Mutating a nanobody against a Methanosphaera zinc ribbon protein

A methionine on one of the target's helices is the landmark of this site, with the nanobody's CDR1 and CDR3 loops both resting against it. The target is a zinc ribbon domain-containing protein from Methanosphaera sp., possibly one domain of it.

Target sequence: MNICQSCSIPLYDKYKGTNKDASLSNEYCKYCYENGEFKEDRTLEEEIEHLIPMYIDDRDISEEEARVELRKILSPLKRWSKN

Starting nanobody: QVQLQESGGGLVQAGGSLRLSCAASGNIFSVVEYGWYRQAPGKERELVASIDRLGDTEYADSVKGRFTISRDNAKNTVYLQMNSLKPEDTAVYYCAALKYTLKLGGGTSTVEWGYWGQGTQVTVSS

Backbone model:
């Protein structure tokens, strides 16, 4: 199963973003990517901060622990690996 | 955690209308999609309608053209407008929220309907 190379969400067809030619993206989801462009111009650090509230939901961990874990999840993804 | 509270159910005659409301609270920024499910006695729970945070909607074939899902982000509330109601629409209607779970270690992150309201009864009489 492919995952969004920006935010890691599973890339079922309903979640796929769009390329500039309106075809479905096989790399990025619709929440991150539309018409060939990322919807938010963020650094990896900004994306980690954005995801902390969602990540710590259901988890008994600190925000600092969540930052460490989110970096491990996100840093290998295509969008972030060329920072 | 997300809490969901339904309201607006009741008894209505066939051909009538109802509007259900679902108020969401808690860590609602983690919710990527809201949905209405229904379950009639002795039947499986079925998706009726869903709306994501971009406003994209899906509907069960049995309710297309009659039901409309919408959301008011300022009130953190999701609505189901039900028109042209039929006796077969009789069910308990549940609000649900799609839980997104990130995974460590290269495992696939998941999406699943992980948050549910208590349900509200809709009864359509002939």
């Amino acid at each position: 199963m492919n995952i969004c190379q920006s935010c890691s969400i599973p890339l079922y067809d309903k979640y796929k973003g769009t390329n500039k030619d309106a075809s479905l993206s096989n790399e990025y989801c619709k929440y991150c990517y539309e018409n060939g462009e990322f919807k938010e111009d963020r650094t990896l650090e900004e994306e980690i901060e954005h995801l902390i509230p969602m990540y710590i939901d259901d988890r008994d961990i600190s925000e600092e622990e969540a930052r460490v874990e989110l970096r491990k999840i996100l840093s290998p993804l295509k969008r972030w690996s060329k920072n | 955690q997300v809490q969901l509270q339904e309201s607006g159910g009741g008894l209505v005659q066939a051909g009538g209308s109802l509007r259900l409301s679902c108020a969401a609270s808690g860590n609602i920024f983690s919710v990527v999609e809201y949905g209405w499910y229904r379950q009639a006695p002795g039947k499986e729970r079925e998706l009726v309608a869903s709306i994501d945070r971009l406003g994209d909607t899906e509907y069960a074939d049995s309710v297309k053209g009659r039901f409309t899902i919408s959301r008011d982000n300022a009130k953190n509330t999701v609505y189901l407008q039900m028109n042209s109601l039929k006796p077969e629409d009789t069910a308990v209607y549940y609000c649900a929220a799609l839980k997104y779970t990130l995974k460590l270690g290269g495992g696939t992150s998941t999406v699943e309907w992980g948050y549910w309201g208590q349900g509200t009864q809709v009864t359509v009489s002939s």

Every structure and binding change here comes from a computational model, and none has been observed in an experiment. Numbering is sequential along each chain, not an antibody scheme.

The methionine is target M54. At the start, binder S30, Y100 and L102 lie against it, and L102 and L104 extend the contact to target I73. Elsewhere, binder E33 and E58 pair with target K14, binder D52 and D56 with target K30, and binder K99 with target D58. Each mutant is compared with the reference, the best design so far.

Taken on its own, K to H at position 99 appears to disfavor binding in the model. This CDR3 lysine forms a salt bridge with target D58, and the mutant cannot be placed reliably on the target. Histidine is shorter and mostly uncharged at neutral pH, so it probably cannot replace that charge pair.

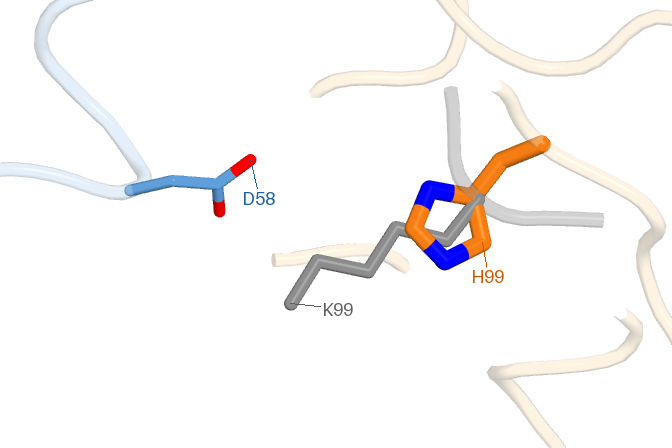
K to H at position 99 beside target D58, with the old side chain gray, the new one orange and target residues blue. The close-ups each come from a single predicted structure, whose polar contacts are dashed; the text goes by what most predictions agree on, which may be fewer bonds.

The short version for V to A at position 32: binding is predicted to worsen. The CDR1 valine only grazes target Y31, and with alanine the model finds no dependable arrangement. So faint a contact hardly explains the result, though the valine may help shape the loop.

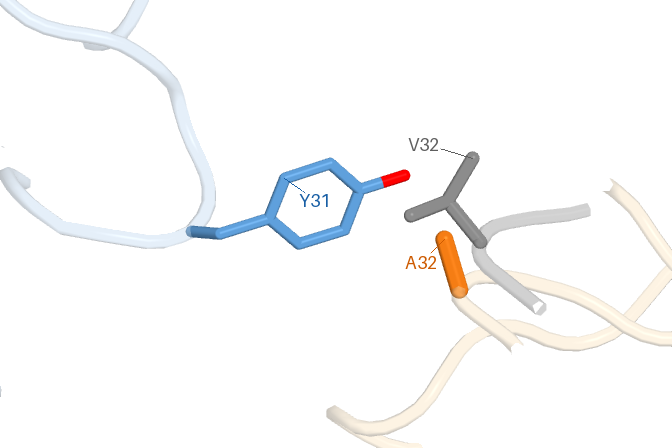
V to A at position 32, with target Y31.

What R to V at position 53 does to predicted binding is essentially nothing. Both side chains at this CDR2 position rest against target Y31, which suggests that a nonpolar surface is enough and the charge is dispensable. Elsewhere, binder L98 settles against target Y15, and binder Q1 loses its hydrogen bond to target D58. The reference keeps arginine.

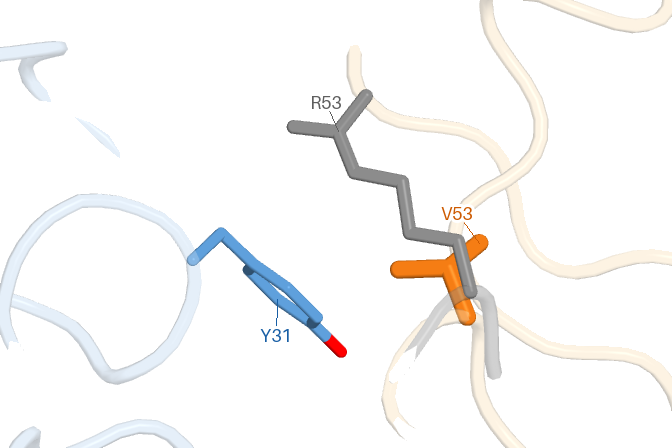
R to V at position 53, with target Y31.

Taken on its own, Y to V at position 100 is computed to be binding-neutral. The CDR3 tyrosine hydrogen-bonds to the backbone of target C7 and I9 and lies against I9 and M54; valine keeps only M54. Binder D52 and S109 also lose hydrogen bonds, and L102 leaves target I73. However, binder L98 meets target Y15, and binder S109 and V111 meet target P10, which may compensate. Tyrosine stays.

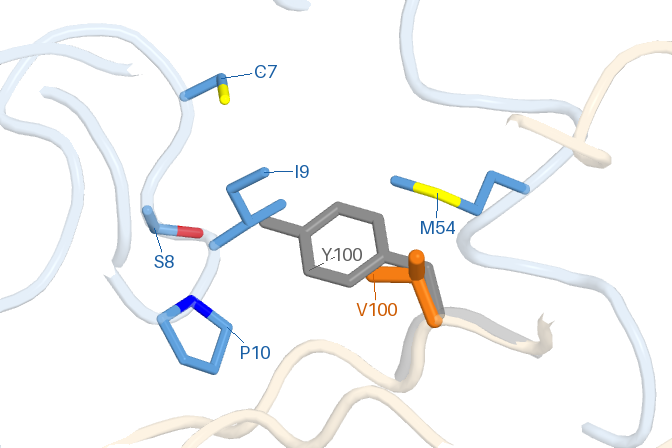
Y to V at position 100, with target C7, S8, I9, P10 and M54.

The short version for E to Y at position 33: much worse predicted binding. The CDR1 glutamate makes a salt bridge with target K14, and the mutant has no trustworthy placement. A bulky, neutral ring likely both removes the charge pair and crowds the spot.

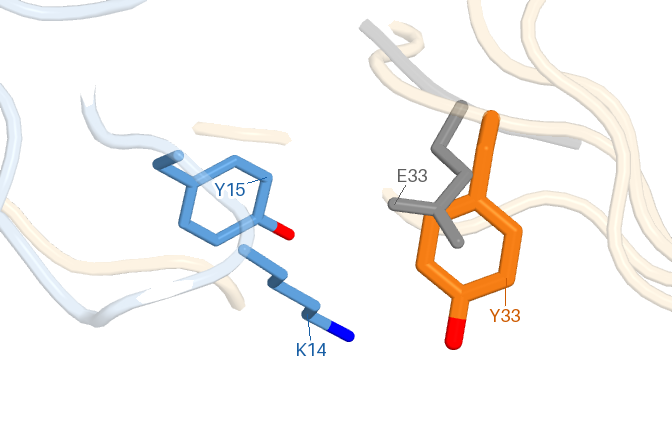
E to Y at position 33, with target K14 and Y15.

Relative to the reference, L to V at position 98 reduces modelled binding. This CDR3 leucine just brushes target Y15, and the model cannot settle on a complex with valine. The contacts offer little explanation; branching next to the backbone may be awkward here.

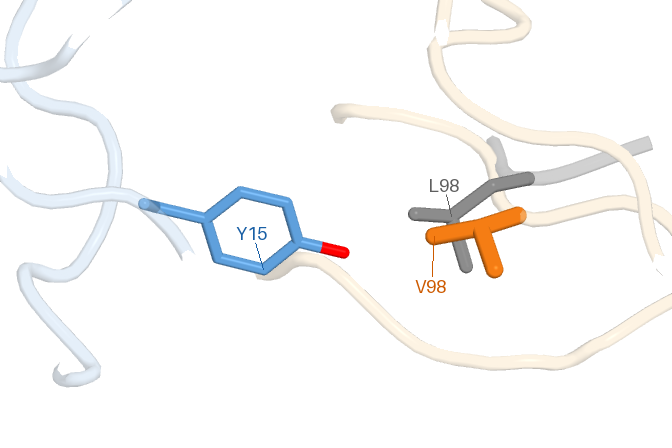
L to V at position 98, with target Y15.

Taken on its own, L to A at position 98 is predicted to favor binding. Alanine gives up the light touch on target Y15, while binder E33 gains a hydrogen bond to that tyrosine. A minimal side chain may leave room for this bond, which the branched valine perhaps does not. The A98 mutant becomes the reference.

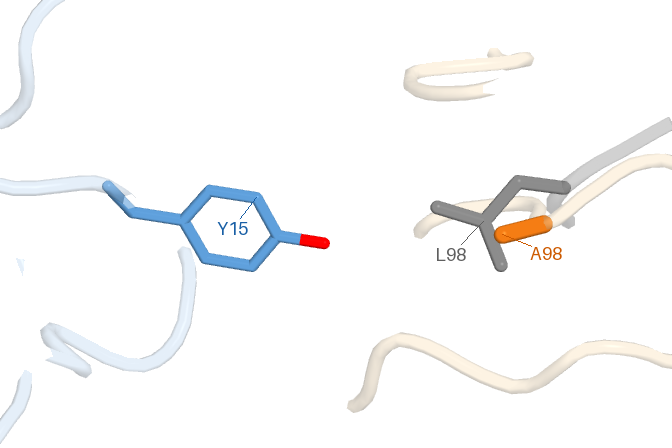
L to A at position 98, with target Y15.

The short version for V to L at position 111: weaker binding is expected. In the reference, this CDR3 valine nestles against target I9, P10 and Y15. Leucine keeps P10 and Y15 but loses I9, and binder Y100 loses its hydrogen bond to the target C7 backbone. Binder V32 gains a backbone hydrogen bond and side-chain contact with target Y31, evidently not enough. The longer side chain seems to fit this patch poorly.

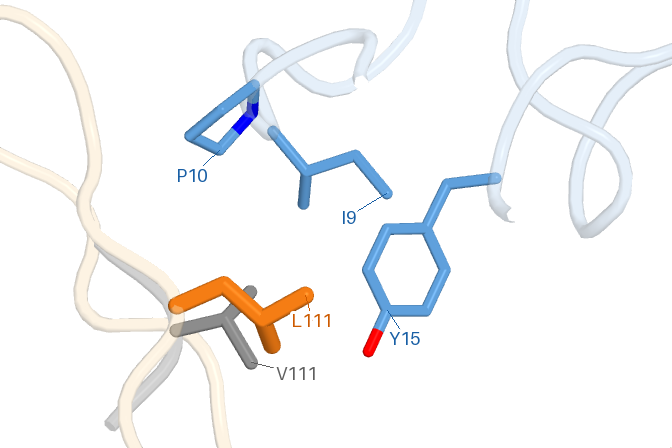
V to L at position 111, with target I9, P10 and Y15.

What T to V at position 110 does to computed binding is reduce it. Both residues at this CDR3 position merely skim target P10, and binder S109 even gains a hydrogen bond to the target S8 backbone. The contacts do not explain the decline. Valine has threonine's shape without its hydroxyl, so that group may matter to the loop or its hydration.

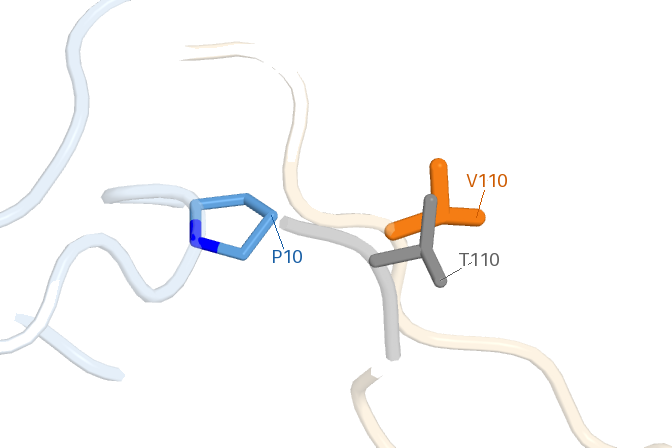
T to V at position 110, with target P10.

Taken on its own, G to T at position 106 appears binding-neutral in the model. Neither residue makes lasting contact with the target, so this part of CDR3 seems to have room for a side chain but little use for one. Glycine stays.

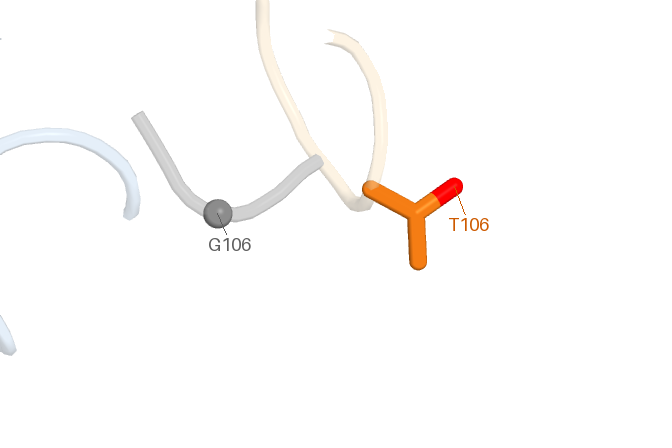
G to T at position 106, with the old binder laid onto the new pose and no target residue near enough to draw.

The short version for T to K at position 108: likely no change in predicted binding. The CDR3 threonine lightly touches target I3, whereas lysine finds no steady partner and presumably points into solvent. The reference is unchanged.

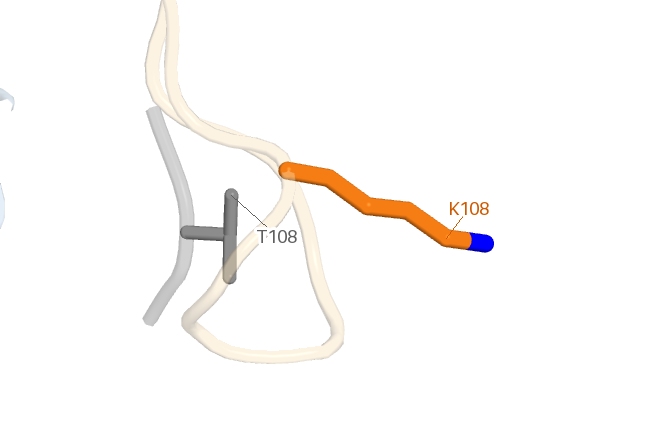
T to K at position 108, with no target residue near enough to draw.

Relative to the reference, D to E at position 56 lowers predicted binding. The CDR2 salt bridge with target K30 survives, but nearby binder D52 loses its hydrogen bond to target Y31. The extra methylene may shift the loop enough to spoil its neighbor's geometry.

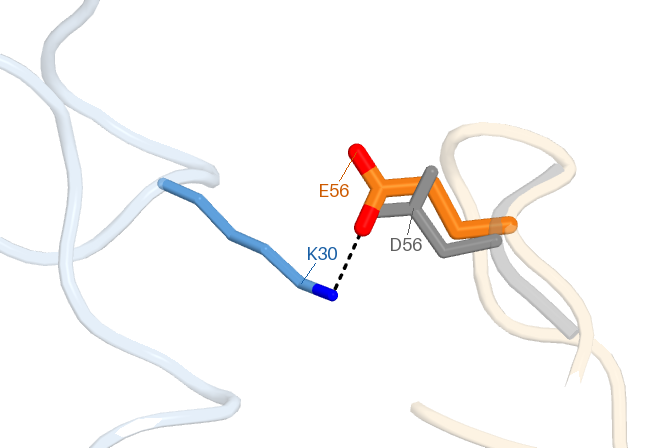
D to E at position 56, with target K30.

Taken on its own, T to G at position 108 appears to favor binding in the model. Glycine keeps the faint contact with target I3 and also brushes S8, while binder S109 gains a backbone-to-backbone hydrogen bond with S8. Since lysine here changes little, the benefit probably comes from glycine's backbone freedom, which may let the chains approach. The reference now carries A98 and G108.

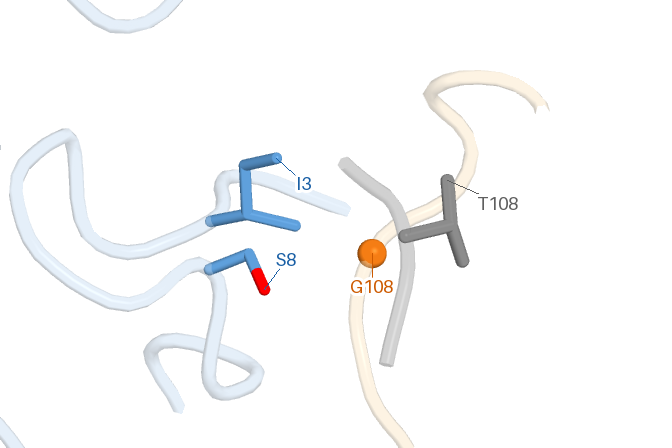
T to G at position 108, with target I3 and S8.

The short version for E to D at position 33: poorer predicted binding. Aspartate keeps both the salt bridge with target K14 and the hydrogen bond to Y15, and also leans on Y15. Yet binder D52 loses its hydrogen bond and side-chain contact with target Y31. The shorter reach may pull the binder out of alignment. Together with the tyrosine mutant, this suggests that both charge and length matter here.

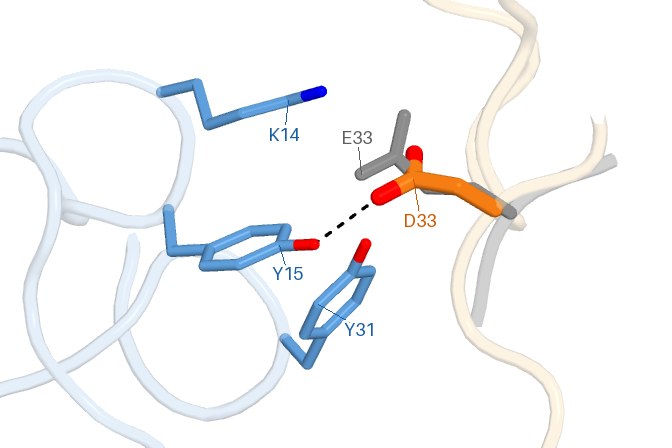
E to D at position 33, with target K14, Y15 and Y31.

What L to M at position 102 does to modelled binding is essentially nothing. This CDR3 leucine sits among target L51, M54, Y55 and I73, and its backbone hydrogen-bonds to R59. Methionine keeps all of that and reaches L70 and L74, while binder Y115 gains a hydrogen bond to target D58. The cost of ordering a more flexible side chain may cancel the added contact. Leucine stays.

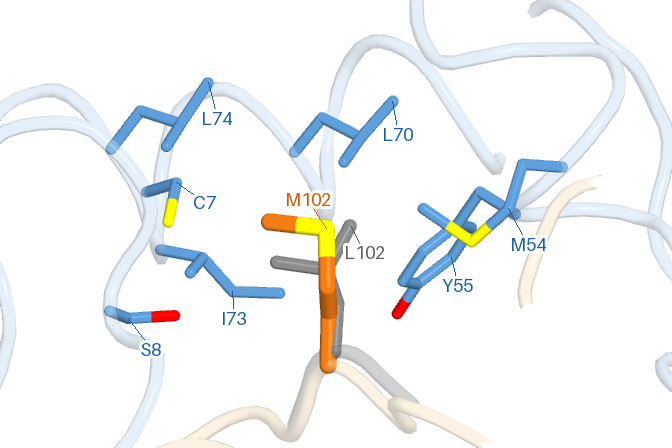
L to M at position 102, with target C7, S8, M54, Y55, L70, I73 and L74.

Taken on its own, F to S at position 29 is computed to favor binding. The CDR1 phenylalanine lies against target P53 and M54, and serine retains only M54. No new contact accounts for the gain; the ring may be crowding the helix or straining the loop. S29 joins A98 and G108 in the reference.

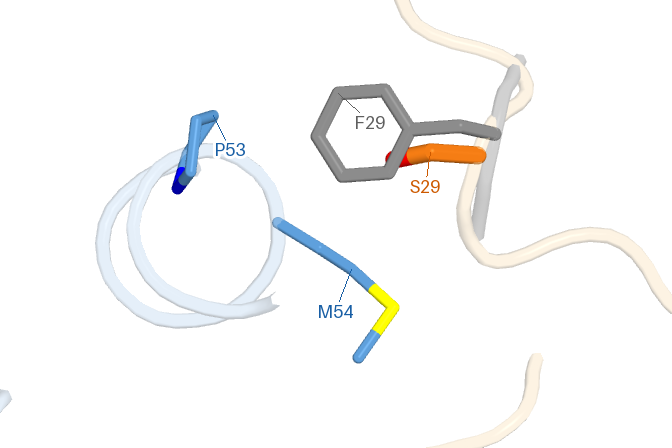
F to S at position 29, with target P53 and M54.

The short version for L to M at position 102, now with S29 present: no real change is predicted. Methionine again adds target L70 and L74 to leucine's contacts, and binder V111 picks up target P10. The hydrophobic pocket seems to accept either residue, and the reference keeps leucine.

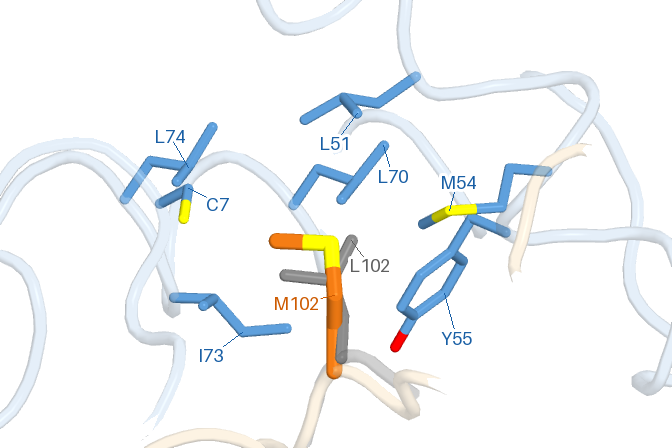
L to M at position 102, with target C7, L51, M54, Y55, L70, I73 and L74.

Relative to the current reference, V to L at position 111 sharply reduces predicted binding. Valine contacts target I9 and Y15, but leucine holds only Y15. Binder S29 also comes away from target M54, and a regained salt bridge between binder E58 and target K14 does not make up the difference. Losing I9 is common to both leucine mutants, which points to a need for valine's compact shape.

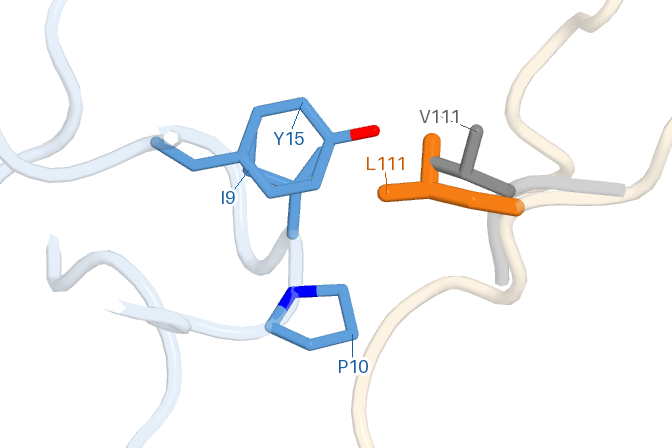
V to L at position 111, with target I9, P10 and Y15.

The best design overall carries F to S at position 29, L to A at position 98 and T to G at position 108. It is predicted to bind far better than the start, with a confidently modelled interface.

Final nanobody: QVQLQESGGGLVQAGGSLRLSCAASGNISSVVEYGWYRQAPGKERELVASIDRLGDTEYADSVKGRFTISRDNAKNTVYLQMNSLKPEDTAVYYCAAAKYTLKLGGGGSTVEWGYWGQGTQVTVSS

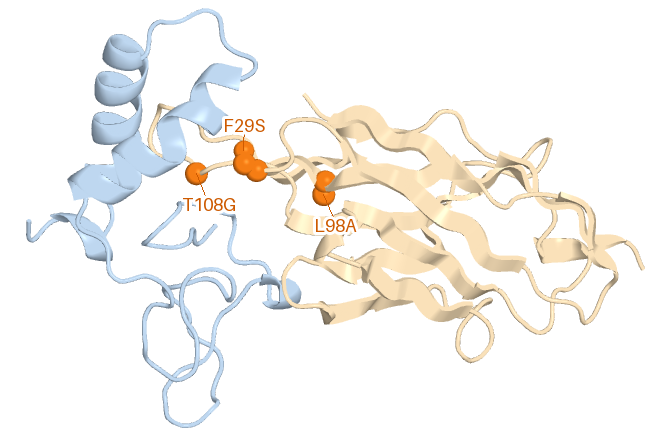
The whole final complex, with the target pale blue, the binder pale orange and the side chains that differ from the start as orange spheres.

Against this target, the predictions favor well-fitted charge pairs: glutamate at binder position 33 for target K14 and Y15, aspartate at 56 alongside D52 for target K30 and Y31, and lysine at 99 for target D58. For nonpolar contact, they favor leucine or methionine at binder position 102, in the pocket by target M54, and valine at 111, against target I9 and Y15. Binder L104 lies against target E69, K72 and I73, though it is untested. Small residues are preferred at binder positions 29, 98 and 108, the last two apparently helping other residues form hydrogen bonds. Positions 53, 100 and 106 tolerate the substitutions tried.

The predictions argue against changing the length of the acids at binder positions 33 and 56, giving up the charge at 33 or 99, enlarging V111, trimming V32, or placing valine at 98 or 110. On this surface, they favor precise fit over added bulk.